The target is the DipZ thioredoxin-like C-terminal domain-containing protein.

Target sequence: MEQAAGGQQDISPETYLGYMRAENFASGQAVNDTPTHYRAPATLALNDWGLNGRWTVGPESATLNAGGGHIVYRFHGRDLHLVLGPSKDGKPVRFRVTLDGKAPGDAHGTDVSPGGEGTVNEQRLYQLIRQRDSGDEYTFDIEFLDAGVSAYAFTFG

Starting binder sequence: GVDEFFKVLKKKSKVIEVFFLIAYSKLALFVEDNEGIRGSKKYKKLAKKLKKRLKKDYKKFLKLIKKNYSEKEVKDAKEMKDLFFELFDEMTQ

Predicted structure:
């Protein structure tokens, strides 16, 4: 997979969280369509991603079964976006983002505060990280405080 | 335009919506990143390169849809492909 516009070579690839198209999943074998406790390794290779917490991995998305779950991804790119949808009951899902364990600060995207906080209110692409300098590699971590979020795909720029 | 594209996309099944959200993000980033050379020969060349790549992505996506989803999803993917590339051309003029 390749980014088209004059960006950096080696930008992280589009990555799908559902089992039909998932690649580079680092939390062991996905147990399709079954609520399962996942753990991500403490250290991720570039472009690997994982889940922490109780998730159901379906064909096109991972859905969080209990609050306090995480998605982690070791990425390279200026921009990190994630396609997310709220819980089926319509309640918003609060989240907290870190880069290498710290609040994103000036690297926050439009859908996140500098402190790393945001909310999933509708299904769409969320702009979570926008770096000033696209040369650095980071471990992205998003914690969902509330259950029910569905995560579909990462895209980078 | 963009609003009309997303109004139609929002009504499609999630597999269709996700693909075209990703395609749109690539287009939007291209436009943002290359605003300074808009109208130049270089801009037009880069836009054509992106368009070719996105058409390849769509062909792979359509194969996946035909293999795994209904005729409705196939029809919807083709509709959204046409709308997306109309939007692409509008945004990269």
């Amino acid at each position: 997979m390749e980014q088209a516009a004059g960006g950096q070579q080696d930008i992280s690839p589009e990555t799908y969280l559902g089992y039909m198209r998932a690649e580079n999943f680092a939390s062991g074998q996905a147990v399709n369509d079954t609520p399962t406790h996942y753990r991500a390794p403490a250290t991720l290779a570039l472009n690997d991603w994982g889940l922490n917490g109780r998730w159901t991995v379906g064909p096109e998305s991972a859905t969080l079964n209990a609050g306090g779950g995480h998605i982690v991804y070791r990425f390279h790119g200026r921009d990190l976006h994630l396609v997310l949808g709220p819980s089926k009951d319509g309640k918003p899902v609060r989240f907290r983002v870190t880069l290498d364990g710290k609040a994103p600060g000036d690297a926050h995207g439009t859908d996140v505060s500098p402190g790393g906080e945001g909310t999933v209110n509708e299904q769409r692409l969320y702009q979570l990280i926008r770096q000033r300098d696209s040369g650095d590699e980071y471990t992205f971590d998003i914690e969902f405080l509330d259950a029910g979020v569905s995560a579909y795909a990462f895209t980078f720029g | 335009g963009v609003d009309e594209f997303f109004k139609v996309l929002k009504k499609k099944s999630k597999v269709i919506e996700v693909f075209f959200l990703i395609a749109y993000s690539k287009l939007a980033l291209f436009v943002e990143d290359n605003e300074g050379i808009r109208g130049s020969k270089k801009y037009k060349k880069l836009a054509k390169k992106l368009k070719k790549r996105l058409k390849k992505d769509y062909k792979k996506f359509l194969k996946l849809i035909k293999k795994n989803y209904s005729e409705k999803e196939v029809k919807d993917a083709k509709e959204m492909k046409d709308l997306f590339f109309e939007l692409f051309d509008e945004m990269t003029q």

Every structure and every effect on binding described here is presumably a reasonable guess by a structure prediction model; none is a measured result.

## Trial 1: Ile22Arg

**Problem:** Ile22, on the binder's second helix, rests against the target's Glu14, Tyr16 and Thr155. The substitution is Ile22Arg. Can a long, positively charged side chain take over here, with an acid close by?

**Solution:** The substitution is computed to be strongly unfavorable. The model cannot settle on a placement for Arg22, so no new contact can be relied on. The likely cause is the loss of a compact nonpolar side chain, which the nearby Glu14 does not make up for. Ile22 stays.

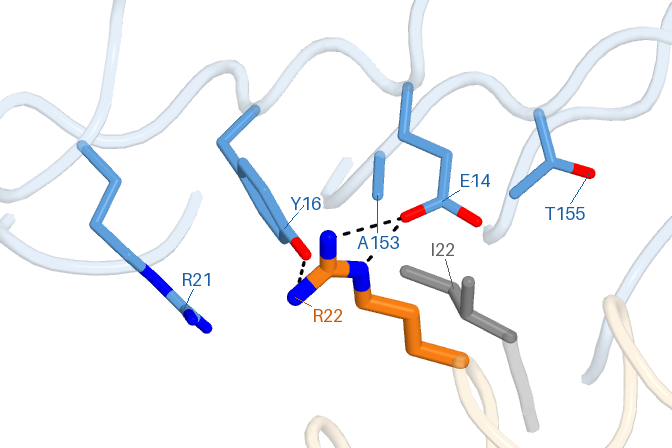
Ile22Arg, with the target's Glu14, Tyr16, Arg21, Ala153 and Thr155. Throughout, dashed lines are the polar contacts of just the one model drawn; the discussion ignores those that don't recur across predictions.

## Trial 2: Asn68Asp

**Problem:** Asn68, on the third helix, touches the target's Met20. Asn68Asp keeps the size nearly the same but adds a negative charge. Does the charge matter?

**Solution:** The modelled interface deteriorates. Asp68 still touches Met20, and the binder's Lys10 gains a salt bridge with the target's Glu122. Elsewhere, Val15 loses its backbone hydrogen bond to Glu60, Tyr69 loses some of its contact with Glu60, and Leu29 loses His81. A charge probably gains little beside a nonpolar methionine. The incumbent keeps Asn68.

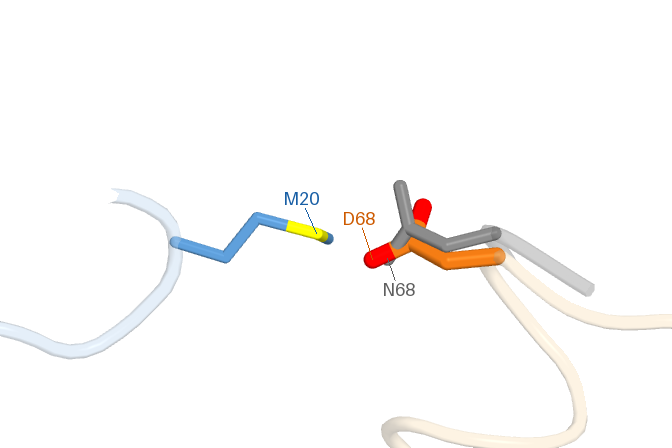
Asn68Asp, with the target's Met20.

## Trial 3: Ile22Asn

**Problem:** Back to Ile22 and its neighbors Glu14, Tyr16 and Thr155. Ile22Asn brings in a side chain that is polar but uncharged, and smaller than arginine. Is that easier to accept?

**Solution:** Binding is predicted to be much worse. Asn22, too, has no placement the model trusts. With arginine and asparagine both failing in the prediction, the shared feature is polarity, so this spot probably depends on a nonpolar side chain. The incumbent is unchanged.

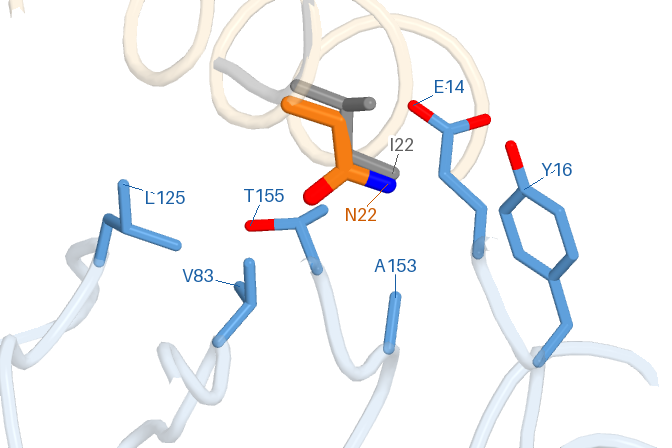
Ile22Asn, with the target's Glu14, Tyr16, Val83, Leu125, Ala153 and Thr155.

## Trial 4: Val15Ile + Lys55Glu

**Problem:** Val15, on the second helix, lies against the target's Glu60, and its backbone hydrogen-bonds to that residue. Lys55, on the third helix, has no lasting contact with the target. What happens when one gains a carbon and the other reverses its charge?

**Solution:** The pair is predicted to boost binding by a large margin. Ile15 still touches Glu60, though the backbone hydrogen bond is gone, and Glu55 reaches nothing on the target. Lys10 now forms a salt bridge with Glu122, and the binder's Asp57 no longer crowds the like-charged Glu14. Relief of that repulsion may help, but the two substitutions cannot be credited separately. Both join the incumbent.

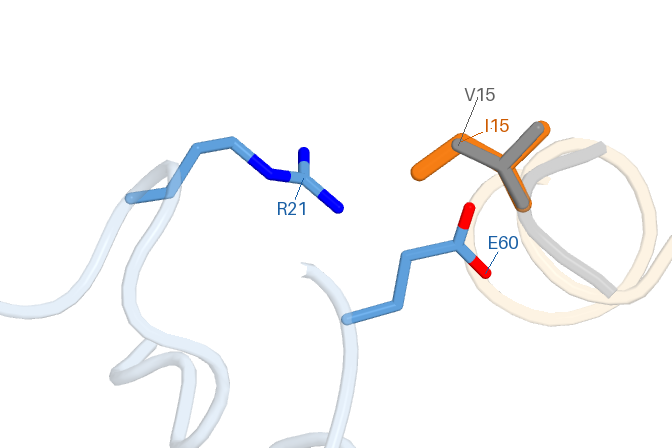
Val15Ile, with the target's Arg21 and Glu60.

## Trial 5: Leu29Glu

**Problem:** Leu29, on the second helix, makes only light contact with the target's Arg78, Asp79, His81, Arg130 and Gly157. With two arginines near, does Leu29Glu find a partner?

**Solution:** No partner appears, and the substitution is computed to be highly unfavorable. Glu29 has no dependable position in the model. A likely reason is that an acid gives up leucine's nonpolar character while sitting near Asp79, which carries the same charge. Leu29 remains.

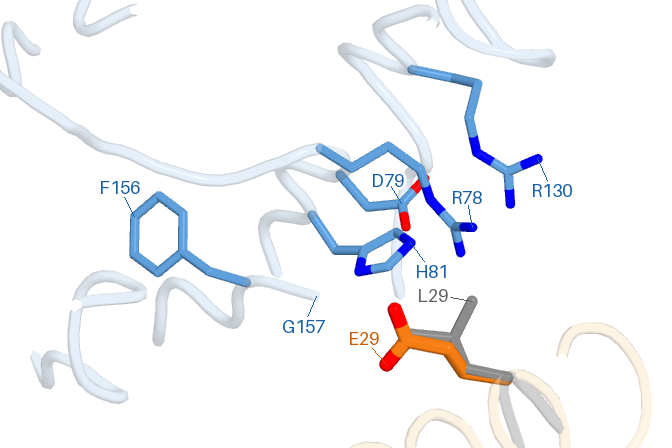
Leu29Glu, laid onto the earlier design's pose, with the target's Arg78, Asp79, His81, Arg130, Phe156 and Gly157.

## Trial 6: Arg53Asn + Asn68Val

**Problem:** Both residues are on the third helix. Arg53 grazes the target's Ala4, and Asn68 lightly touches Met20. If a charge did not suit position 68, might a nonpolar valine, paired here with a shorter residue at 53?

**Solution:** The combination is predicted to diminish binding. Asn53 loses its contact with the target, while Val68 touches Met20 as lightly as before. Arginine's longer reach may be what is missed, but the trial does not separate the two substitutions. Neither is carried forward.

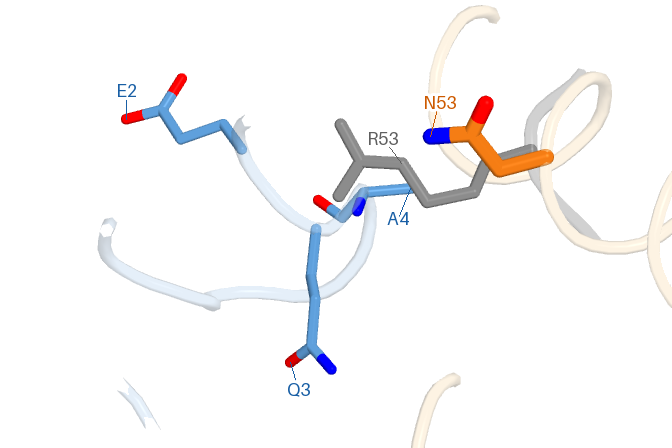
Arg53Asn, with the target's Glu2, Gln3 and Ala4.

## Trial 7: Leu64Met + Tyr69Gln

**Problem:** Leu64, on the third helix, lies against the target's Arg21. Tyr69, in the loop that follows, touches Met20 and Glu60 and hydrogen-bonds to Glu60. Can methionine and glutamine do the same work?

**Solution:** The modelled interface deteriorates badly. Met64 keeps the contact with Arg21, but Gln69 holds on to nothing steady. Losing tyrosine's aromatic ring and its hydrogen bond is the likelier cause, though the pair was tried only together. The incumbent keeps Leu64 and Tyr69.

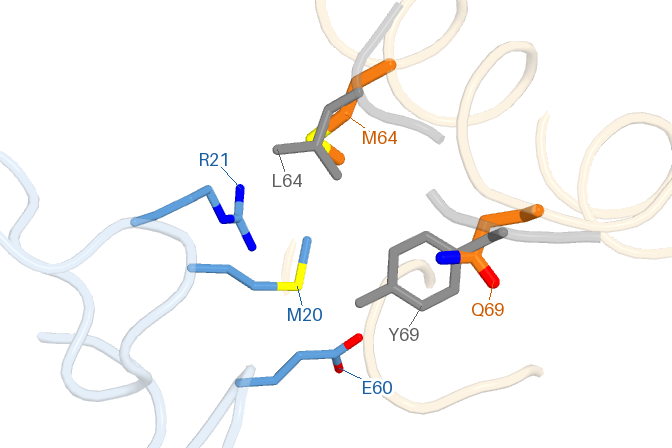
Leu64Met + Tyr69Gln, with the target's Met20, Arg21 and Glu60.

## Trial 8: Lys14Arg + Glu17Phe

**Problem:** These neighbors on the second helix share a partner. Lys14 touches the target's Gln123 and Tyr152; Glu17 touches Gln123 and hydrogen-bonds to it. Does arginine plus an aromatic ring hold this corner more firmly?

**Solution:** Despite some new contacts, binding is predicted to be far worse. Arg14 hydrogen-bonds to Gln123 and Tyr152, Phe17 rests on Gln123, and the binder's Leu21 reaches Val83. In exchange, the hydrogen bond from position 17 and the salt bridge between Lys10 and Glu122 disappear. Phenylalanine's side chain cannot hydrogen-bond to polar Gln123, which may contribute. Both substitutions are dropped.

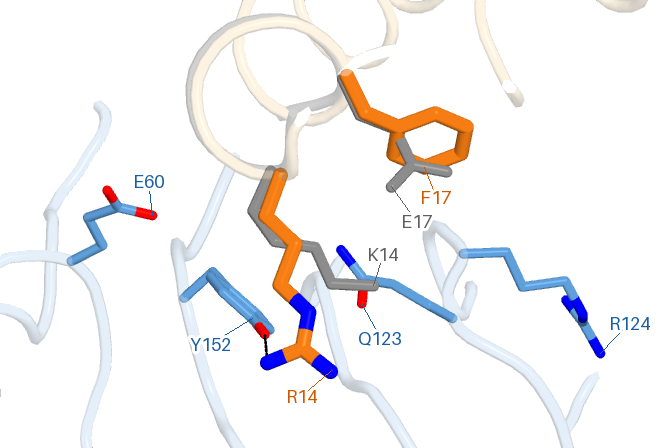
Lys14Arg + Glu17Phe, with the target's Glu60, Gln123, Arg124 and Tyr152.

## Trial 9: Glu17Ser + Leu29Tyr

**Problem:** Glu17 still hydrogen-bonds to the target's Gln123, and Leu29 still only brushes Arg78, Asp79, His81, Arg130 and Gly157. What if position 17 shrinks to serine while position 29 grows into tyrosine?

**Solution:** This pair is computed to be very unfavorable. Tyr29 settles against Asp79 and His81 and hydrogen-bonds to His81 and Gln127, yet Ser17 is left with only a slight touch on Gln123. Serine is probably too short to replace glutamate, but the contacts do not explain so large a drop. The incumbent stands.

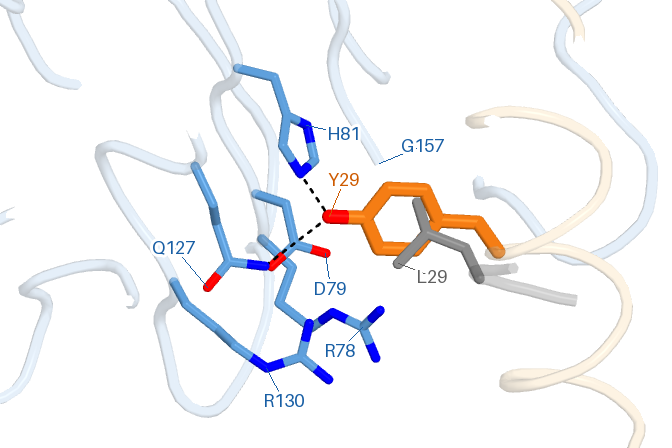
Leu29Tyr, with the target's Arg78, Asp79, His81, Gln127, Arg130 and Gly157.

## Trial 10: Ser25Asn + Glu73Val

**Problem:** Ser25, midway along the second helix, lightly touches the target's Leu125 and Thr155. Glu73, on the fourth helix, has no steady target contact. Does a larger polar residue at 25, together with valine at 73, change the picture?

**Solution:** The modelled interface improves. Asn25 hydrogen-bonds to His81 and lies against both His81 and Leu125, while Ile22 gives up its contacts with Tyr16 and Thr155. Val73 still touches nothing on the target. The new polar contact with His81 is a plausible source of the gain, though Glu73Val may share in it. Both substitutions enter the incumbent.

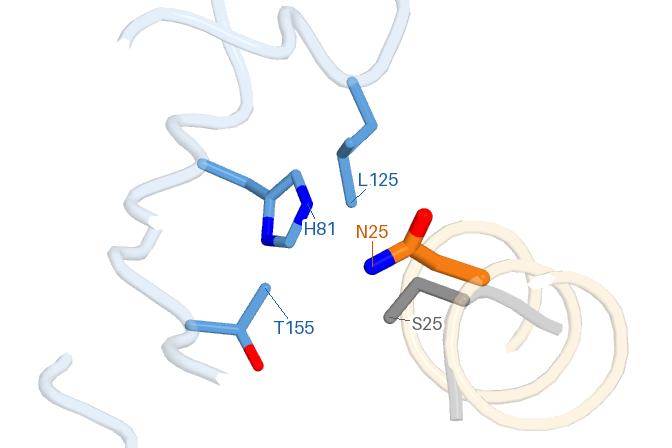
Ser25Asn, with the target's His81, Leu125 and Thr155.

## Trial 11: Asn25Val

**Problem:** Asn25 now touches His81 and Leu125 and hydrogen-bonds to His81. Asn25Val offers a nonpolar side chain instead. Which counts for more here, the hydrogen bond or greasy contact?

**Solution:** Valine is predicted to bind worse. Val25 still touches His81 and Leu125, Leu21 gains Val83, and Ile22 regains Thr155, but the hydrogen bond to His81 is gone. That loss is the probable reason, as valine's side chain cannot form one. Asn25 is kept.

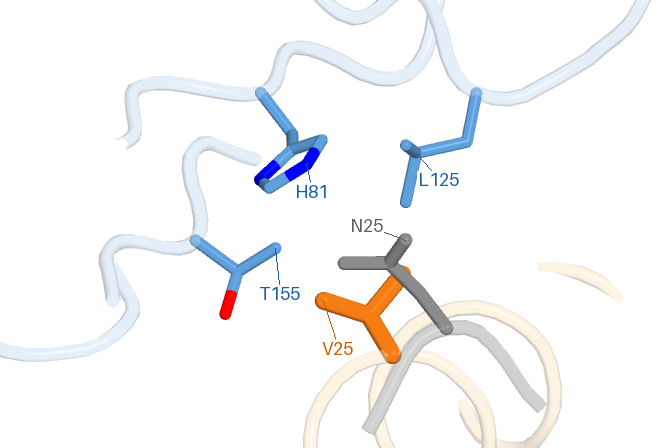
Asn25Val, with the target's His81, Leu125 and Thr155.

## Trial 12: Glu17Phe + Leu29Met

**Problem:** In the incumbent, Glu17 only grazes the target's Gln123, and Leu29 only grazes Arg78, Asp79, His81 and Arg130. Can two side chains with more reach turn these light touches into firmer ones?

**Solution:** They do, but the combination is still computed to be unfavorable. Phe17 rests on Gln123 and Met29 on Asp79 and His81; Leu21 and Ile22 also gain contacts. Asn25, however, loses His81 altogether, hydrogen bond included. Displacing that polar contact may cost more than the added touches bring. Neither substitution is adopted.

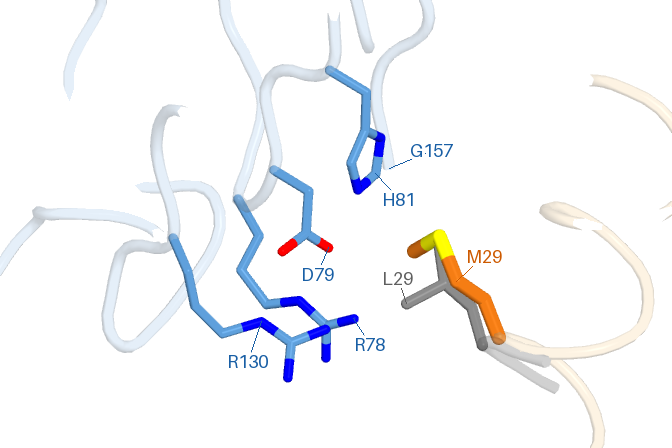
Leu29Met, with the target's Arg78, Asp79, His81, Arg130 and Gly157.

## Trial 13: Thr92Val

**Problem:** Thr92, near the end of the fourth helix, has no steady contact with the target. Does Thr92Val, a swap of similar size that removes a hydroxyl group, register at all?

**Solution:** Predicted binding is essentially unchanged. Val92 also makes no steady contact, which fits a position away from the interface. The incumbent keeps Thr92.

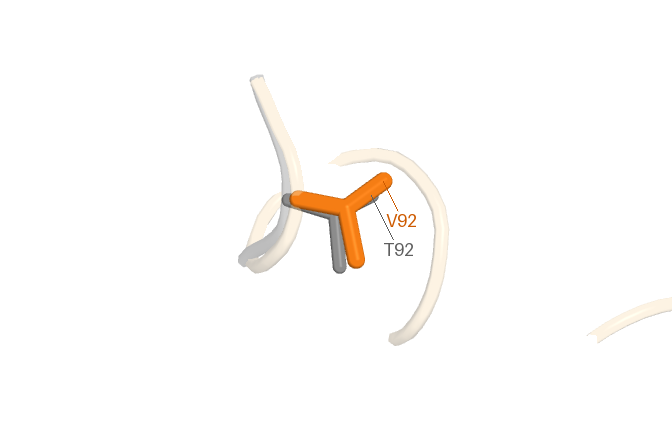
Thr92Val, with no target residue close enough to be drawn.

## Trial 14: Lys26Arg + Glu32Met

**Problem:** Both sit on the second helix. Lys26 touches the target's Met1 and forms a salt bridge with Glu14; Glu32 forms one with Arg130. What follows if one positive residue replaces another while the acid becomes a neutral methionine?

**Solution:** The pair is predicted to diminish binding. Arg26 makes only slight contact with Glu14 and Phe156, and Met32 finds no steady partner. Ile22 gains Thr155 and Asn25 gains a hydrogen bond to Gln127, evidently without compensating. Lost charge pairing is the likely reason, with the blame not divisible between the two. Lys26 and Glu32 stay.

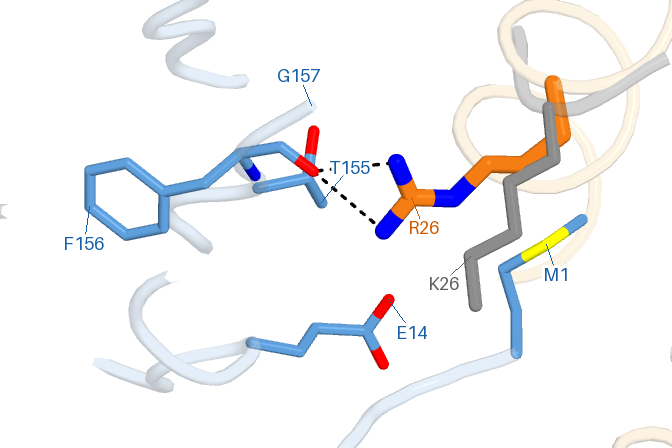
Lys26Arg, with the target's Met1, Glu14, Thr155, Phe156 and Gly157.

## Trial 15: Glu17Gln

**Problem:** Glu17 still just grazes the target's Gln123. Glu17Gln keeps the length and the polarity but removes the charge. Is the charge useful?

**Solution:** Glutamine is predicted to bind better. Gln17 touches Gln123 as lightly as glutamate did, and Ile22 regains Thr155. An uncharged polar side chain may simply suit an uncharged polar partner, though the contacts hardly account for the gain. Glu17Gln joins the incumbent.

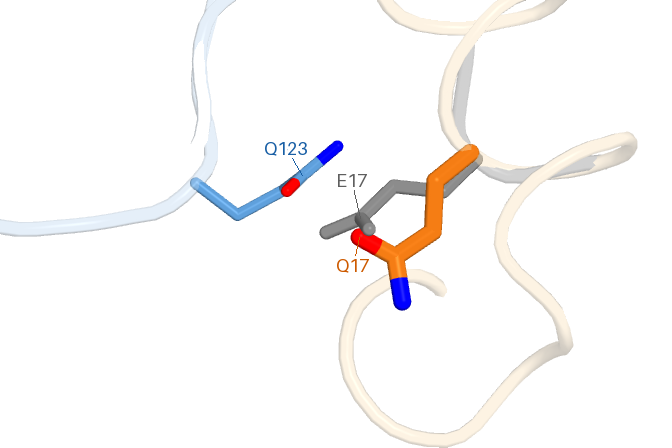
Glu17Gln, with the target's Gln123.

## The best design

The last incumbent is the overall best, predicted to bind far better than the starting design. It carries Val15Ile, Glu17Gln, Ser25Asn, Lys55Glu and Glu73Val.

Final binder sequence: GVDEFFKVLKKKSKIIQVFFLIAYNKLALFVEDNEGIRGSKKYKKLAKKLKKRLEKDYKKFLKLIKKNYSEKVVKDAKEMKDLFFELFDEMTQ

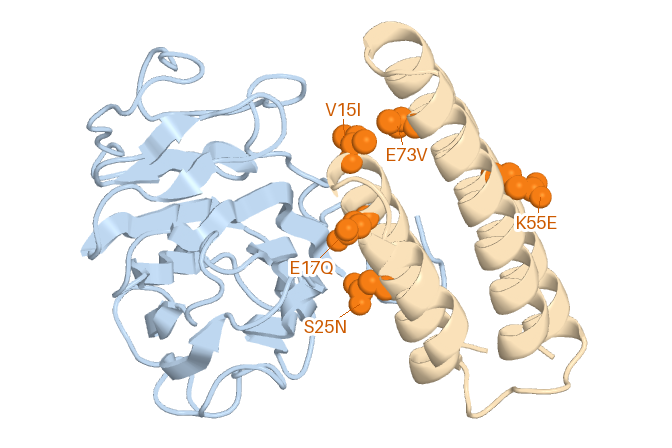
The whole final complex, target pale blue and binder pale orange, with the side chains that differ from the start as orange spheres.

## What this target wants from a binder

The predictions favor a second helix that carries most of the interface. Position 22 calls for a nonpolar side chain near the target's Thr155; arginine and asparagine both fare much worse. Position 25 favors asparagine, which can hydrogen-bond to His81 while touching Leu125; valine there is a step back. Position 17 favors glutamine beside Gln123, while serine and phenylalanine appear only in losing pairs. Leucine is the safest choice at 29: glutamate alone is strongly disfavored, and tyrosine and methionine lose in combination, even with added contacts.

Charge pairs merit protection: Lys26 with Glu14, Glu32 with Arg130, and Asp33 with Arg78, though the last was never tested. Isoleucine at 15, against Glu60, belongs to a strongly favorable pair, so its own share is unknown.

From the third helix and the loop after it, the predictions favor Leu64 near Arg21, Asn68 near Met20, and Tyr69 against Met20 and Glu60. An acid at 68 is disfavored, and replacing Tyr69 looks risky, though it was tried only alongside Leu64Met.

Above all, more contacts do not guarantee better predicted binding. A substitution is best judged by what its neighbors lose as well as by what it gains.